# Recognizing a Helical Site on Drosophila GH19277

An arginine stands out from one helix of the Drosophila protein GH19277, offering a partner a positive charge, hydrogen-bond donors and a long aliphatic stem. Its partner here is a 72-residue minibinder. Every structure and binding outcome described below is computed rather than measured.

Target sequence: MSDPRIRYLKKLTNTVLFLLNRQQFHMHQIDVEQDRLKASINRSEANHKKLEHMNLIREYQLLLTECSSQLDKQQKKLYKYLEMHPDLEDVKLYQQADSDSKDSLSTA

Starting binder: SKKKKLKRLKKKLKKAAKKNGISKEKTEAGLKVLESFVEKGKADDFGAIMAELANEHDFTPSEVNAVQDALV

That arginine, target R22, initially meets binder N65, Q68 and D69 on helix 4. Binder M50 and V64 lie against target F25, while binder P61 rests on target L56, E59 and Y60. All changes are made to the binder.

## Round 1: Q68M

If the binder takes on Q68M, its engagement with the target is predicted to improve. Methionine gives up glutamine's contacts with target R22, including a hydrogen bond, but stays against target F18, a suitable nonpolar partner. The pose also shifts, bringing binder F46 onto target F18, A54 onto F25 and N65 into a new hydrogen bond with R22, so the benefit may be indirect. The change is kept.

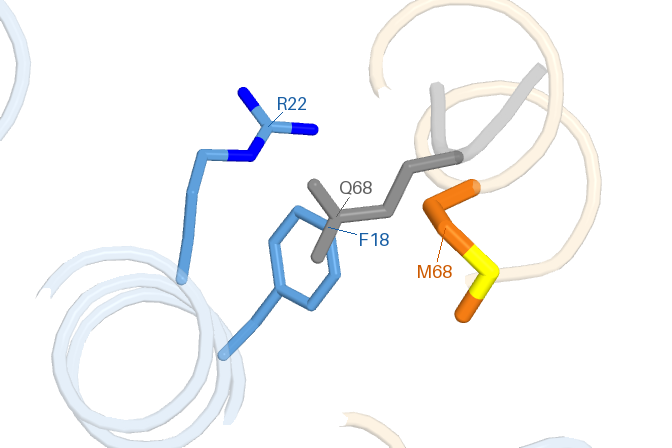
Q68M beside target F18 and R22, with the old side chain gray, the new one orange and target residues blue. Throughout, dashed lines are the polar contacts of just the one model drawn; the discussion ignores those that don't recur across predictions.

## Round 2: F46Q and M50Q

Provided F46Q and M50Q are present, the binder's hold is expected to tighten. On helix 3, position 46 leaves target F18 and L105, stays against N21 and hydrogen-bonds to S104. Position 50 keeps target F25 and trades contact with R22 for a hydrogen bond to N21. Pairing amides with these polar groups may outweigh the lost nonpolar contacts, which include binder M68 against F18. Both changes carry forward.

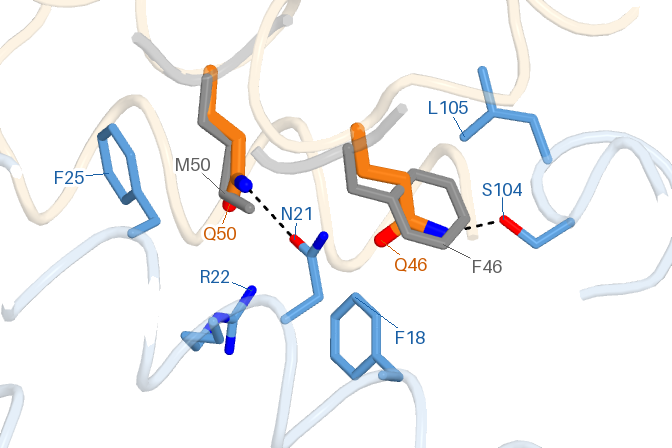
F46Q and M50Q with target F18, N21, R22, F25, S104 and L105.

## Round 3: K5Q, A54I and D69F

Taken together, K5Q, A54I and D69F appear to disfavor predicted binding strongly, and no reliable pose emerges. The binder can no longer form salt bridges from K5 to target D103 or from D69 to target R22, and isoleucine may crowd target F25 where alanine fits. Any of these could be responsible, and none is kept.

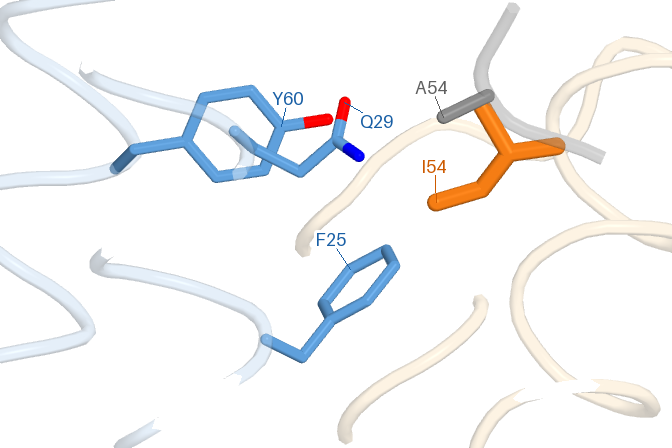
A54I near target F25, Q29 and Y60.

## Round 4: Q46T, D69E and V72M

The binder carrying Q46T, D69E and V72M falls far below the running best in modelled binding. T46 hydrogen-bonds to target N21 instead of S104, E69 preserves the bridge to target R22, and M72 meets target T15 and F18 but leaves L105. Binder Q50 and N65 lose hydrogen bonds to target N21, R22 and H26, a plausible cost. The set is dropped.

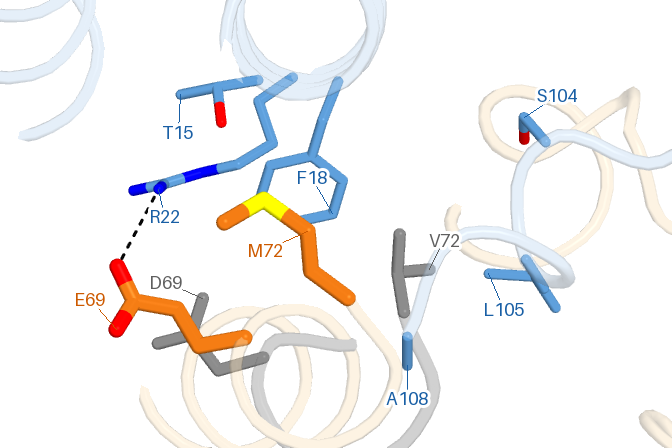
V72M and D69E with target T15, F18, R22 and L105.

## Round 5: R8N, P61H and V72I

If R8N, P61H and V72I are introduced, the computed verdict is severe impairment, with no dependable placement of the binder. In the running best, which stands, R8 only grazes target S106, whereas V72 contacts target F18 and L105 and P61 sits against L56, E59 and Y60. Replacing compact proline with larger, polar histidine is a reasonable suspect, though not isolated here.

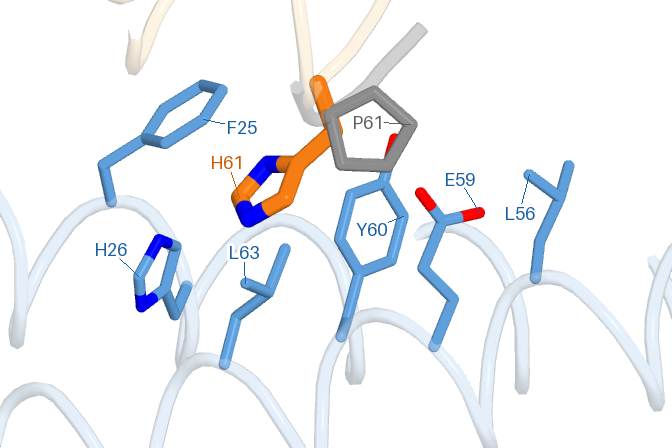
P61H near target L56, E59, Y60 and L63.

## Round 6: Q46N

Q46N makes predicted binding much weaker and leaves the pose uncertain. Asparagine retains the amide but is one methylene shorter, perhaps too short to lie along target N21 while hydrogen-bonding to S104. Similar chemistry does not ensure similar fit, and glutamine stays.

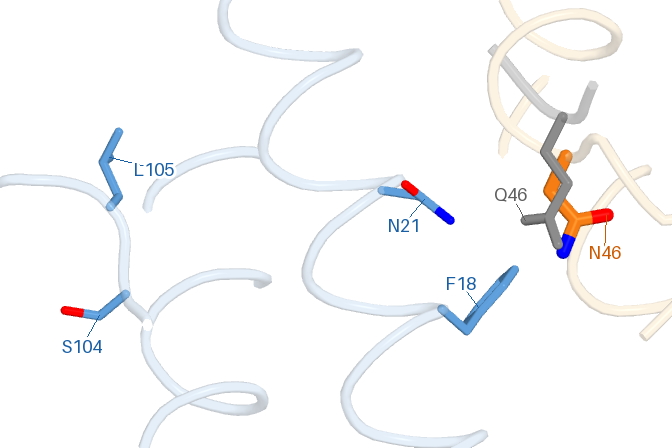
Q46N with target F18, N21, S104 and L105.

## Round 7: P61I

If the binder takes on P61I, its engagement is expected to suffer greatly, and no convincing complex forms. Isoleucine is also nonpolar, so hydrophobicity alone seems insufficient against target L56, E59 and Y60. Proline's compact ring, or its restraint on the backbone of helix 4, probably matters. Proline is retained.

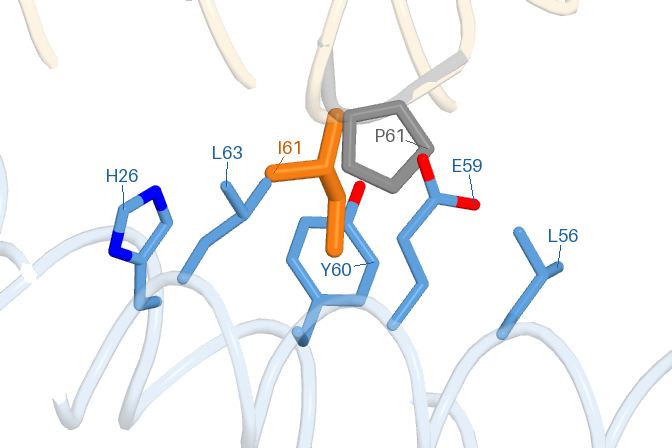
P61I laid onto the earlier design's pose, near target L56, E59 and Y60.

## Round 8: A43P, Q46I and N65E

With A43P, Q46I and N65E present, the modelled hold loosens. Loop residue P43 settles against target D103, and I46 touches target N21 and L105 but forfeits the bond to S104. E65 forms a salt bridge with target R22 while losing the hydrogen bond to H26. The new contacts apparently fail to repay those lost, and the running best stands.

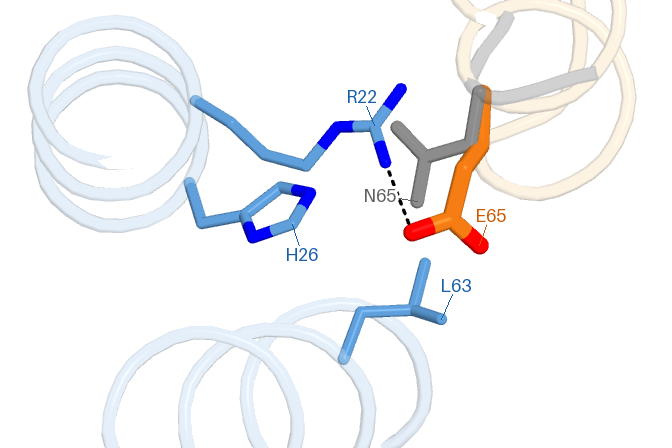
N65E beside target R22, H26 and L63.

## Round 9: Q50F, N65E and M68F

As a group, Q50F, N65E and M68F appear highly unfavorable to predicted binding. F50 meets target F25 and L105 but cannot hydrogen-bond to N21. E65 engages target R22, H26 and L63, and F68 lies against R22 and F25. These plentiful contacts do not readily explain so large a decline, although the missing N21 bond may contribute. The group is discarded.

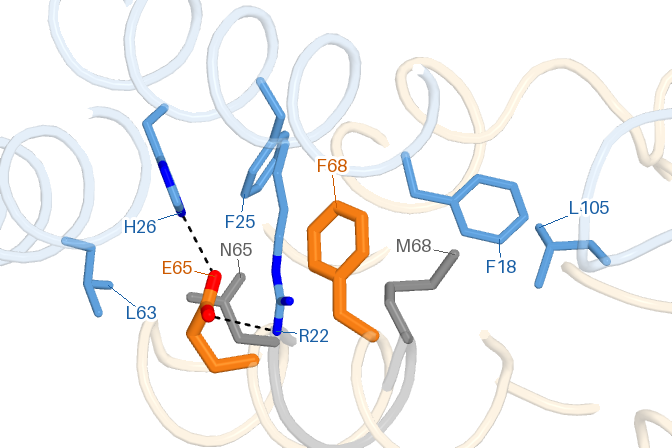
N65E and M68F with target F18, R22, F25, H26, L63 and L105.

## Round 10: G47F, N55T and N65V

The binder carrying G47F, N55T and N65V outperforms the running best in computed binding. Where glycine hardly reaches target N21, F47 makes a backbone hydrogen bond with it and spreads its ring across Q24, F25 and H28. T55 gives up hydrogen bonds to target Q29 and R36. V65 loses side-chain hydrogen bonds to target R22 and H26, but keeps the backbone bond and packing with R22 and adds nonpolar L63. Newly buried surface plausibly outweighs the losses, even as binder A54 and V64 leave F25. All three changes carry forward.

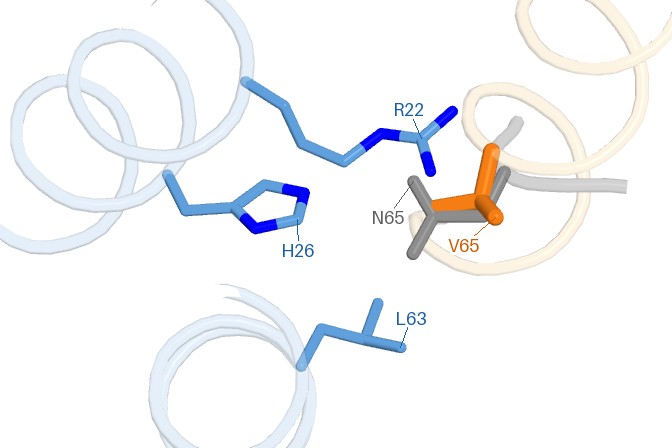
N65V beside target R22, H26 and L63.

## Round 11: K5G and Q50K

If K5G and Q50K are introduced, the prediction is major impairment, without a trustworthy pose. Glycine removes a lysine that touches target K102 and bonds to the backbone of S101 and S104, and it may destabilize helix 1. K50 replaces the amide partner of target N21 with a positive charge near R22, possibly causing repulsion. Neither is adopted.

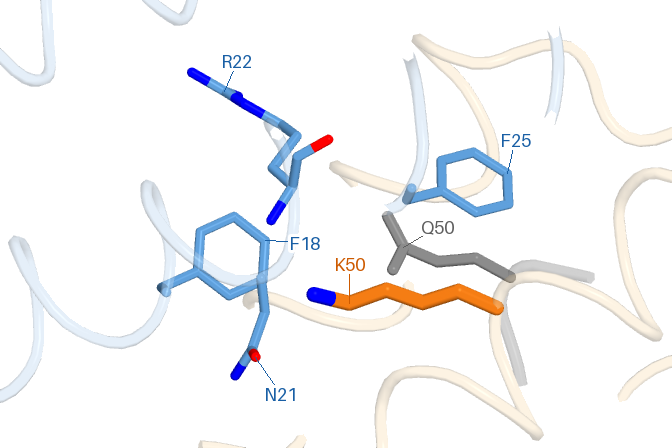
Q50K near target F18, N21, R22 and F25.

## Round 12: A43L, V65Y and L71Y

A43L, V65Y and L71Y make expected binding far weaker, and the binder finds no well-defined position. A43 only brushes the target, but V65 fits against target R22 and L63, and L71 holds target L105 through side-chain contact and a hydrogen bond between backbones. Bulky tyrosines may overfill these spaces. The running best is unchanged.

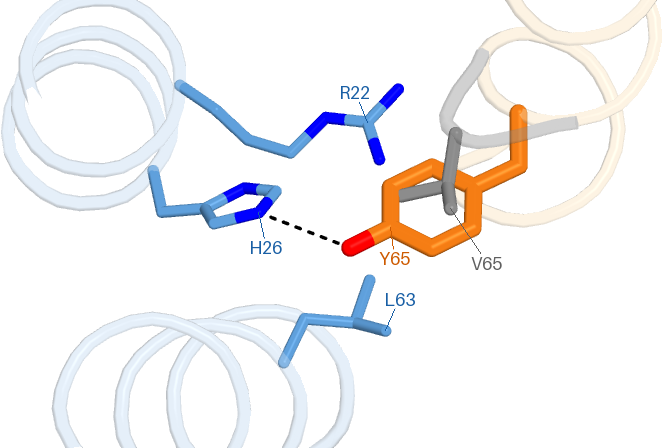
V65Y beside target R22, H26 and L63.

## Round 13: F47G

If the binder takes on F47G, its modelled engagement is sharply impaired. Glycine loses the backbone bond with target N21 and the ring's coverage of Q24, F25 and H28, and binder V64 returning to F25 does not compensate. This single reversal supports F47 as a major source of the gain in round 10. Phenylalanine stays.

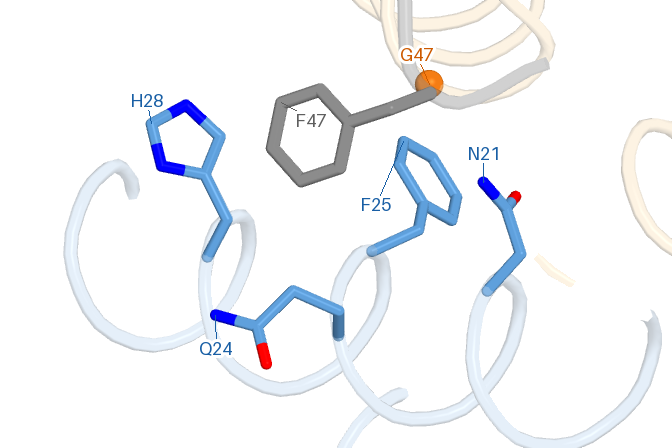
F47G with target N21, Q24, F25 and H28.

## Round 14: R8L, A51Q and V65I

Provided R8L, A51Q and V65I are present, the predicted hold loosens greatly. L8 removes a positive charge near target K102, Q51 gains a hydrogen bond to target H28, and I65 adds target H26 to valine's contacts. Each looks helpful, so the contacts do not explain the result. The changes are set aside.

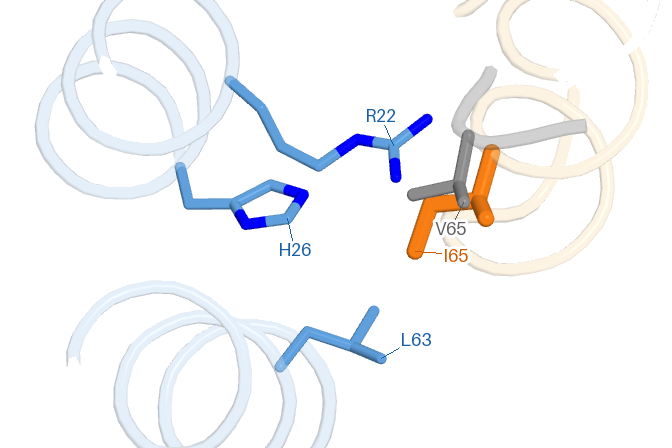
V65I beside target R22, H26 and L63.

## Round 15: P61Y and D69Y

Taken as a pair, P61Y and D69Y appear to disfavor computed binding heavily, leaving no credible pose. One removes the proline against target L56, E59 and Y60, echoing round 7, and the other removes the charge that pairs with target R22. Their effects cannot be separated, and both are dropped.

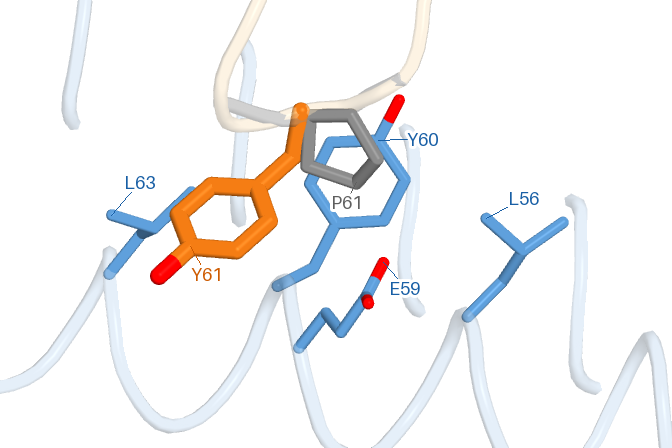
P61Y laid onto the earlier design's pose, near target L56, E59, Y60 and L63.

## Round 16: M68V

The binder carrying M68V is predicted to underperform the running best by a wide margin. Methionine only skims target F18, R22 and L105, whereas valine sits against F18, and binder Q46 gains contact with F18 and N21. These contacts leave the decline unexplained, though β-branched valine may suit helix 4 less well. Methionine remains.

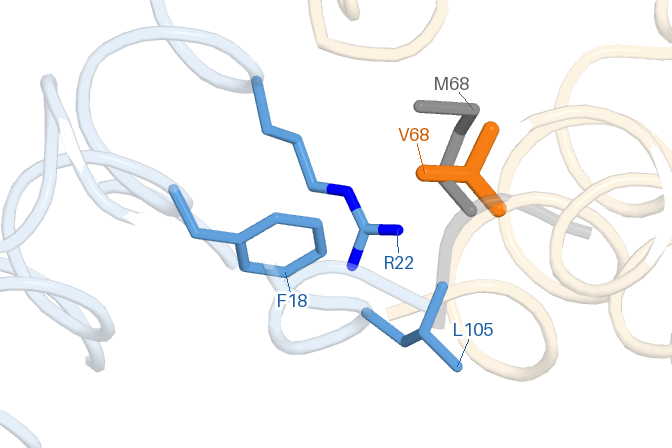
M68V with target F18, R22 and L105.

## What the target wants from a binder

The best design is that of round 10, which combines F46Q, G47F, M50Q, N55T, N65V and Q68M. It is predicted to bind far better than the start, with a confidently modelled interface.

Final binder: SKKKKLKRLKKKLKKAAKKNGISKEKTEAGLKVLESFVEKGKADDQFAIQAELATEHDFTPSEVVAVMDALV

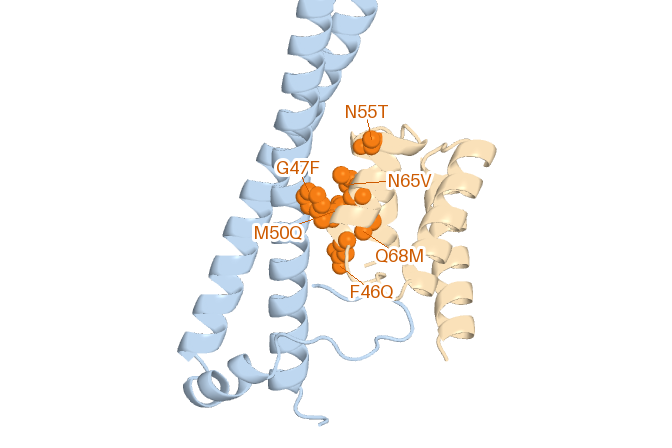
The final complex, with the target pale blue, the binder pale orange and side chains that differ from the start as orange spheres.

On binder helix 3, the predictions favor phenylalanine at 47 to cover target Q24, F25 and H28, and glutamine at 50 to bond with N21. They also favor glutamine at 46, which in the final pose reaches target T107 and the backbone of S106.

On helix 4, they favor proline at 61 against target L56, E59 and Y60, and methionine at 68 despite its light contacts. The best design surrounds target R22 with compact V65 and acidic D69, while binder K5, K12 and L71 bond to the backbone of the target's terminal loop, though none of these is tested alone.

The predictions argue against shortening 46, stripping the ring from 47, replacing proline at 61 or placing valine at 68. Less directly, they discourage aromatic residues at 65 and 69. Additional contacts alone are a poor guide to predicted binding at this site.